Changes to a minibinder against a flavodoxin domain

The target was a flavodoxin domain-containing protein from an unclassified Exiguobacterium.

Target sequence: MHIHLIYASLSGNTERMADFIEEALVEGGCTVDRINISYEKDYLDALHGDSNIIFGTYTWGDGALPTETRSFLKDLFAIDVKGHVAIFGTGEKQFKHYCRAIRESAYHFEKNGWEVHEWKLQIEQRPKDSEVKDIKQWTNNMIGDLSNDKSN

Starting binder sequence: NSELEKKLKEAREEFKEFFKELRKILSELSYEEFEAAEHDKFAEIFKKLVKEMPGYSPHELYQKLMKIFLEFYKEVIEEWEEAQ

Backbone model:
Amino acid sequence: MHIHLIYASLSGNTERMADFIEEALVEGGCTVDRINISYEKDYLDALHGDSNIIFGTYTWGDGALPTETRSFLKDLFAIDVKGHVAIFGTGEKQFKHYCRAIRESAYHFEKNGWEVHEWKLQIEQRPKDSEVKDIKQWTNNMIGDLSNDKSN
Amino acid sequence: NSELEKKLKEAREEFKEFFKELRKILSELSYEEFEAAEHDKFAEIFKKLVKEMPGYSPHELYQKLMKIFLEFYKEVIEEWEEAQ
């Protein structure tokens, strides 16, 4: 199974989650394309037809999507690509709505015909050691759900 | 570190000028436009700071820059809300 691991990360918090997600994907027998859209722009060329995306974003300010996240979603929904997406995110508790970006992203994916994985993963700031197990369990759950769908 | 403090002082002046100009148009901005404007300014300054200060982790630089940014943001978001 091939996974597109696409995420926005400025401070590295979301990227650290992506590190553990990728590790679990490879251990689970997946092939992975990985891109940080905060620093790289050529993310759509690898996406075709029916795609499996793991999408991560941080929350900006008092609950906004970062500009690169909003631009990515706009660009994605403008091309003829769809499939399954699992969503993860980070936030800073010093902001009022530090978890809203993953909820808003899920809404946009659903409105655009994507199958959104029911379990969304949100971690405050940088993942703690105790949270690594949760990240890997989340990733394995997503792999299992995708495998079951394809067996149908 | 005096070079880091110099760069942070420069960043503070950039934020000061940015928010001064942003305040002039608050009533014209939707929530999305307001948040995008300051996000883009923060990201611009942050990426420059990371490039100029390779001896510091991006996380450490982010926290220092965010502290400065919040000095302006907290007042300006309240002003934006009142201008709606």
């Amino acid at each position: 199974m091939h996974i597109h691991l696409i995420y926005a990360s400025l401070s590295g918090n979301t990227e650290r989650m992506a590190d553990f997600i990728e590790e679990a994907l490879v251990e689970g027998g997946c092939t992975v394309d990985r891109i940080n859209i905060s620093y790289e722009k050529d993310y759509l060329d690898a996406l075709h037809g029916d795609s499996n995306i793991i999408f991560g974003t941080y929350t900006w300010g008092d609950g906004a999507l970062p500009t690169e996240t909003r631009s990515f979603l706009k660009d994605l929904f403008a091309i003829d690509v769809k499939g399954h997406v699992a969503i993860f995110g980070t936030g800073e508790k010093q902001f009022k709505h530090y978890c809203r970006a993953i909820r808003e992203s899920a809404y946009h994916f659903e409105k655009n015909g994507w199958e959104v994985h029911e379990w969304k993963l949100q971690i405050e700031q940088r993942p703690k050691d105790s949270e690594v197990k949760d990240i890997k369990q989340w990733t394995n759950n997503m792999i299992g759900d995708l495998s079951n769908d394809k067996s149908n | 570190n005096s070079e880091l403090e110099k760069k942070l002082k420069e960043a503070r002046e950039e934020f000061k000028e940015f928010f001064k100009e942003l305040r002039k148009i608050l009533s014209e901005l939707s929530y999305e436009e307001f948040e995008a404007a300051e996000h883009d300014k923060f990201a611009e300054i942050f990426k420059k700071l990371v490039k100029e200060m390779p001896g510091y982790s991006p996380h450490e630089l982010y926290q220092k820059l965010m502290k400065i940014f919040l000095e302006f943001y907290k007042e300006v978001i309240e002003e934006w809300e009142e201008a709606q």

All structures were computed, so every effect on binding is a prediction, not a measurement.

1. The first trial changed the binder's E to K at position 32, A to E at 36, E to V at 38 and Y to L at 62. Predicted binding was far weaker. Binder E38 had rested against target W60, and Y62 against target L10 and S11. Smaller replacements may have covered these poorly, but the variant could not be placed reliably.

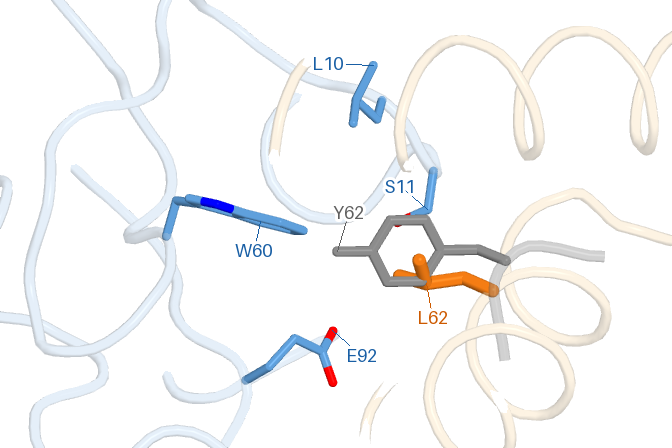
Y to L at position 62 near target L10, S11, W60 and E92, with the old side chain gray, the new orange and target residues blue. These views use one predicted model apiece and draw its polar contacts as dashes; the text follows the consensus of the predictions, so the two can differ.

2. Changing E to Y at position 32, E to M at 38 and Y to V at 73 gave a much poorer predicted binder than the starting sequence. No dependable complex emerged, though valine could not have kept binder Y73's hydrogen bond to the target's D62 backbone.

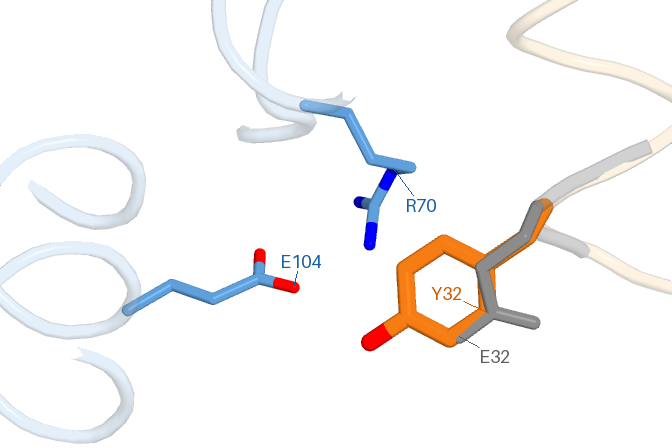
E to Y at position 32, with target R70 and E104.

3. With A to G at position 36, Y to F at 62 and Q to D at 63, predicted binding improved, and this became the parent sequence. The ring at 62 shifted from target L10 and S11 to S11 and E92, and binder F69 gained contact with target F95. Such packing perhaps outweighed placing the acidic binder D63 beside target E92.

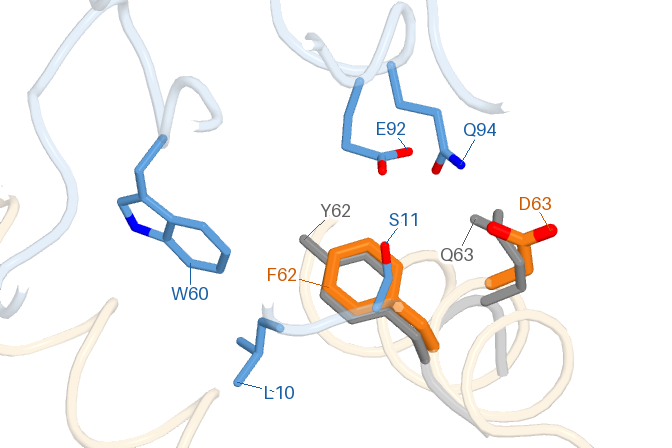
Y to F at position 62 and Q to D at 63, with target S11, E92 and Q94.

4. Next came E to D at position 35, E to K at 38 and P to A at 58, and predicted binding was greatly reduced. Binder E35 had hydrogen-bonded to the target's D62 backbone, which the shorter aspartate apparently could not reach. Lysine at 38 also gave up a hydrogen bond to target W60.

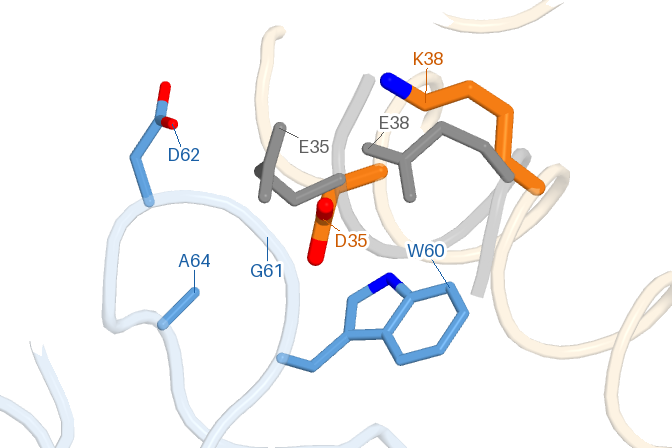
E to D at position 35 and E to K at 38, with target W60, D62 and A64.

5. Combining E to D at position 32, F to H at 42, D to Y at 63 and F to Y at 69 made predicted binding far weaker. The binder's placement became uncertain. Both phenylalanines had lain against target W60, where more polar rings may fit badly.

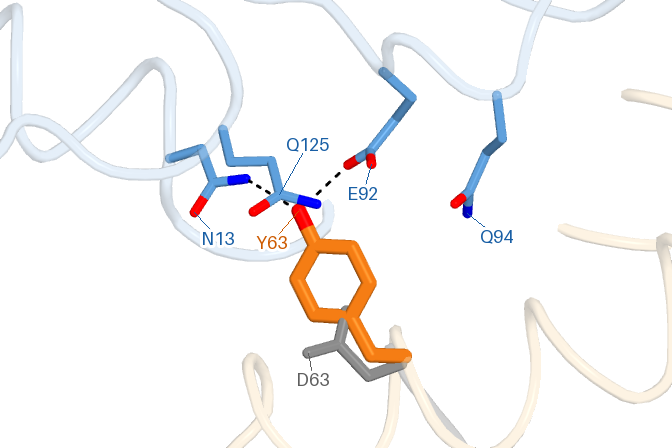
D to Y at position 63, with target N13, E92, Q94 and Q125.

6. Changing E to F at position 38 and F to L at both 62 and 69 sharply reduced predicted binding. There was no trustworthy complex to inspect. Phenylalanine could not replace binder E38's hydrogen bond to target W60, and the leucines lacked the flat faces of the rings they replaced.

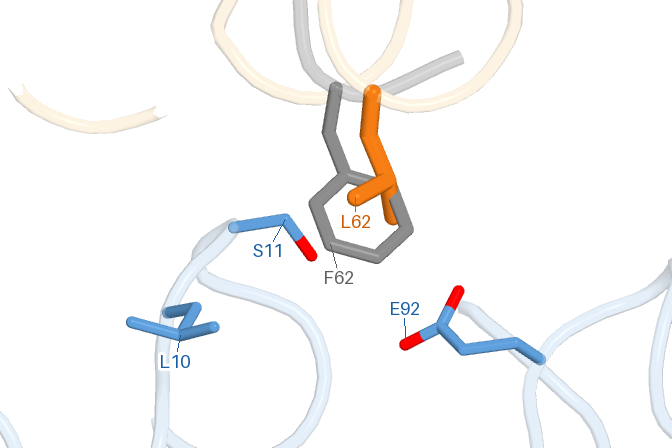
F to L at position 62, with target L10, S11 and E92.

7. The variant with E to D at position 32, H to R at 39 and F to I at 69 was a far poorer predicted binder. Binder H39 had hydrogen-bonded to target Y58, T67 and E68. Arginine may be too long for that niche, although the variant's position was unresolved and the ring at 69 was also gone.

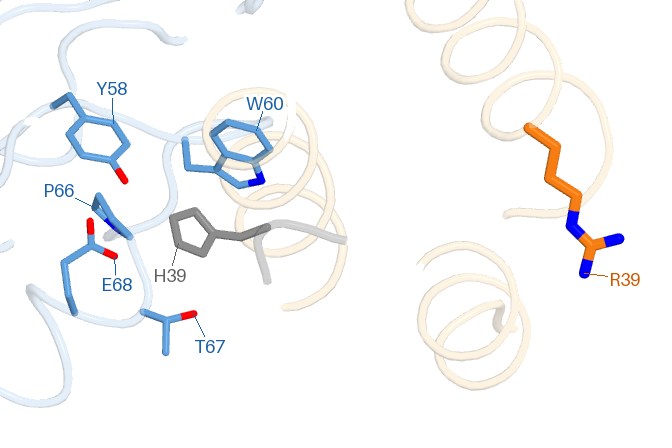
H to R at position 39, overlaid on the parent's pose, with target Y58, T67 and E68.

8. After E to R at position 38, F to L at 62, F to N at 69 and I to V at 77, predicted binding was much weaker. No convincing arrangement was found. Three side chains that had touched target S11, W60 and D62 shrank together, plausibly leaving too little packing.

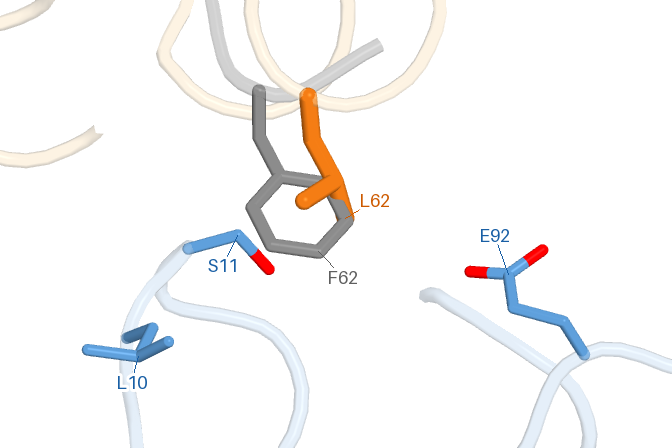
F to L at position 62 beside target L10, S11 and E92.

9. Changing E to T at position 38, H to N at 59, D to Q at 63 and E to K at 81 gave stronger predicted binding and a new parent sequence. Binder Q63 removed a negative charge beside target E92, while K81 turned repulsion from target D62 into a salt bridge, despite approaching target K96. Binder T38 and N59 preserved hydrogen bonds to target W60 and N13, respectively. Better charge matching probably helped, though no change was tested alone.

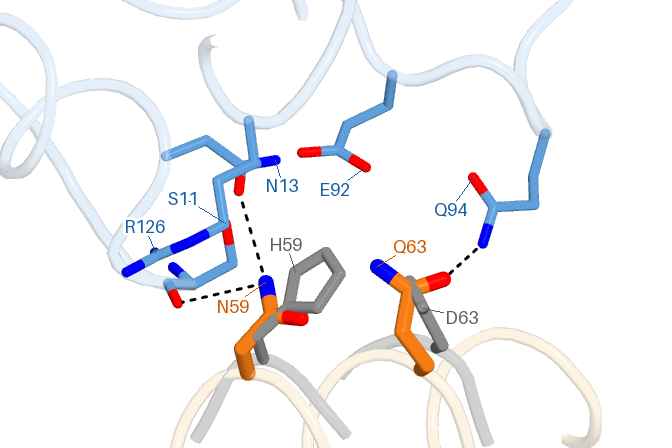
H to N at position 59 and D to Q at 63, with target S11, N13 and E92.

10. With H to Q at position 39, D to E at 40, K to L at 47 and M to L at 66, predicted binding fell steeply. Binder Q39 kept histidine's hydrogen-bond partners. The likelier costs were at 47, which lost its bond to the target's S38 backbone, and at 66, which left target W60.

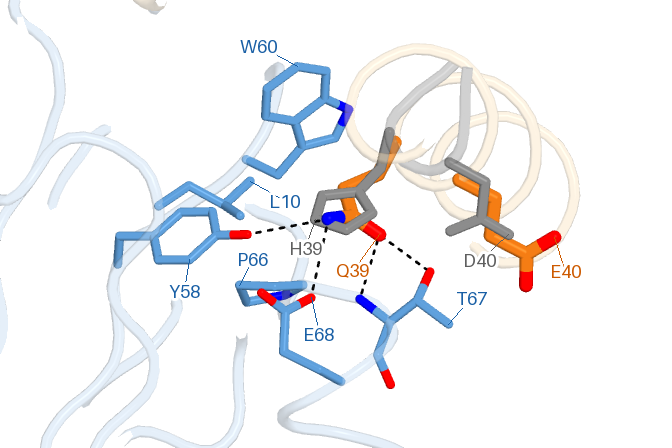
H to Q at position 39 and D to E at 40, with target Y58, W60, T67 and E68.

11. Changing T to S at position 38, N to D at 59 and L to E at 70 reduced predicted binding. Binder S38 still bonded to target W60, but D59 lost the hydrogen bonds to target S11 and N13, perhaps because aspartate lacks asparagine's donor group. Binder E70 also lost contact with target F95.

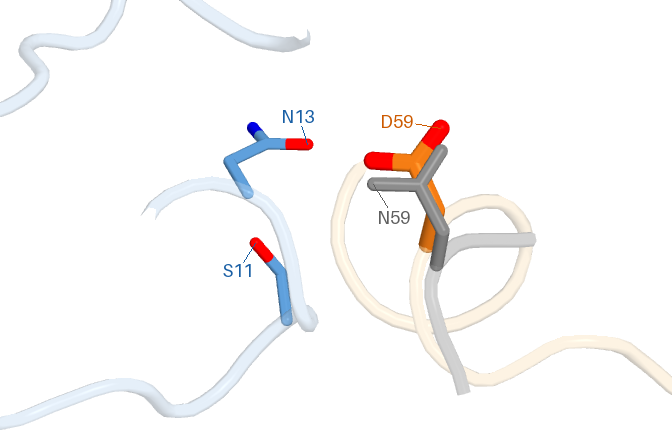
N to D at position 59, with target S11 and N13.

12. Together, Y to E at position 31, F to H at 46, M to F at 53 and P to R at 58 made a better predicted binder, which became the parent sequence. Position 31 traded hydrogen bonds to the target's D62 and G63 backbone for a salt bridge with target R100. Where proline had only grazed the target, binder R58 paired with target E15, bonded to the S9 backbone and lay against Y39. These new contacts seem the likeliest explanation, since binder H46 stayed on target L10 and F53, in a loop, made no lasting contact.

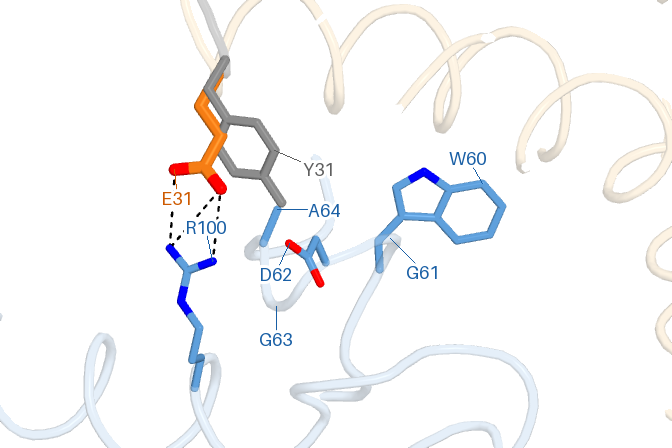
Y to E at position 31, with target D62, G63 and R100.

13. With E to D at position 32, A to M at 43, K to V at 47 and F to Y at 62, predicted binding was weaker. Shortening binder E32 broke its salt bridge with target R70, and valine at 47 lost contact with target L10 and S38. Wider packing by binder M43 evidently did not compensate.

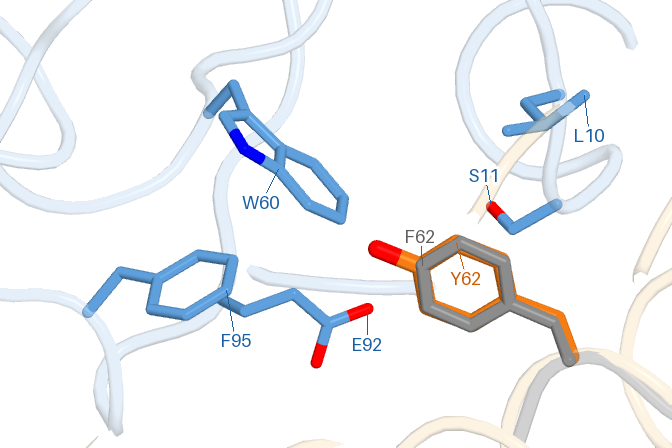
F to Y at position 62, with target L10, S11 and E92.

14. Changing H to M at position 46, R to V at 58, M to W at 66 and Y to I at 73 greatly reduced predicted binding. Positions 46 and 66 kept their partners, pointing suspicion elsewhere. Binder V58 lost arginine's links to target S9, E15 and Y39, and I73 no longer reached target G61, D62 or F95.

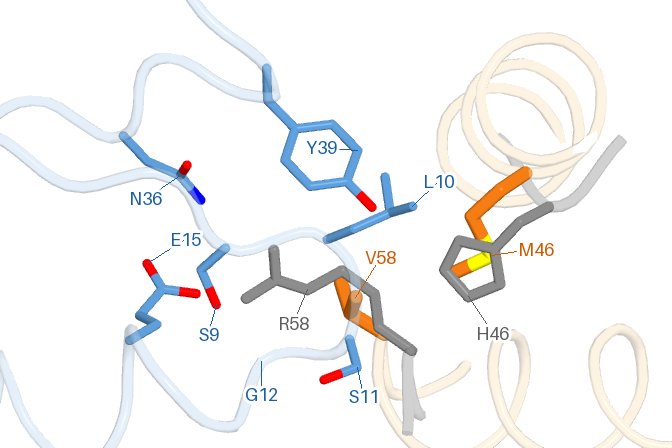
R to V at position 58 and H to M at 46, with target S9, L10, E15 and Y39.

15. The combination of E to L at position 31, E to G at 35, N to I at 59 and I to A at 77 was a poorer predicted binder. Hydrogen bonds from the binder's backbone at 35 and 59 survived. Its side-chain links to target R100, the D62 backbone and N13 from positions 31, 35 and 59 did not, which probably mattered.

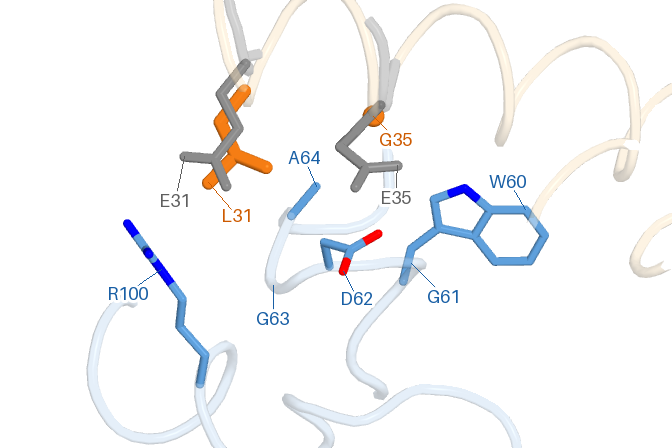
E to G at position 35 and E to L at 31, with target W60, D62 and R100.

16. Changing F to M at position 42, F to N at 62, F to S at 69 and Y to Q at 73 left predicted binding far weaker. The complex could not be modelled confidently, plausibly because the rings covering target L10, W60 and F95 had been removed together.

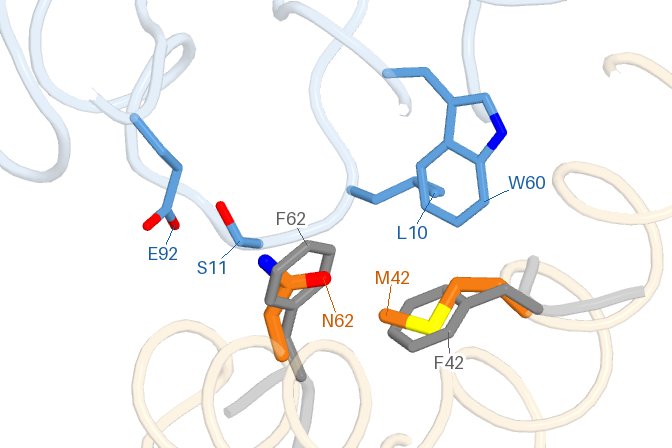
F to N at position 62 and F to M at 42, with target L10, S11, W60 and E92.

The best design came from trial 12 and also carried the changes from trials 3 and 9. Its modelled interface was confident, and its predicted binding was far stronger than the starting design's.

Final binder sequence: NSELEKKLKEAREEFKEFFKELRKILSELSEEEFEGATHDKFAEIHKKLVKEFPGYSRNELFQKLMKIFLEFYKEVIEEWKEAQ

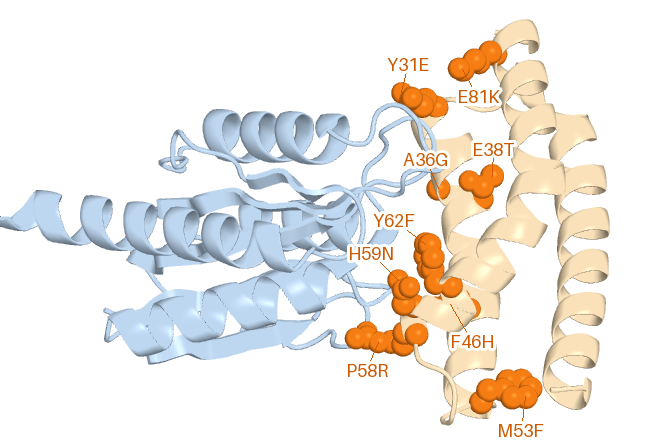
The final complex, with the target pale blue, the binder pale orange and side chains differing from the start as orange spheres.

Overall, the predictions favored a hydrophobic, largely aromatic center, with binder F42, F62, M66, F69 and Y73 covering target L10, W60 and F95. Around it they favored hydrogen-bonding side chains at binder E35, T38, H39, K47 and N59, and a neutral residue at 63. They also favored complementary charges, with binder E31, E32, R58 and K81 facing target R100, R70, E15 and D62, respectively.

Because changes always came in groups, these individual preferences remain inferences. The predictions argued against shortening the glutamates at 32 and 35, putting aliphatic residues at 47 or 58, and especially removing the rings at 62, 69 or 73.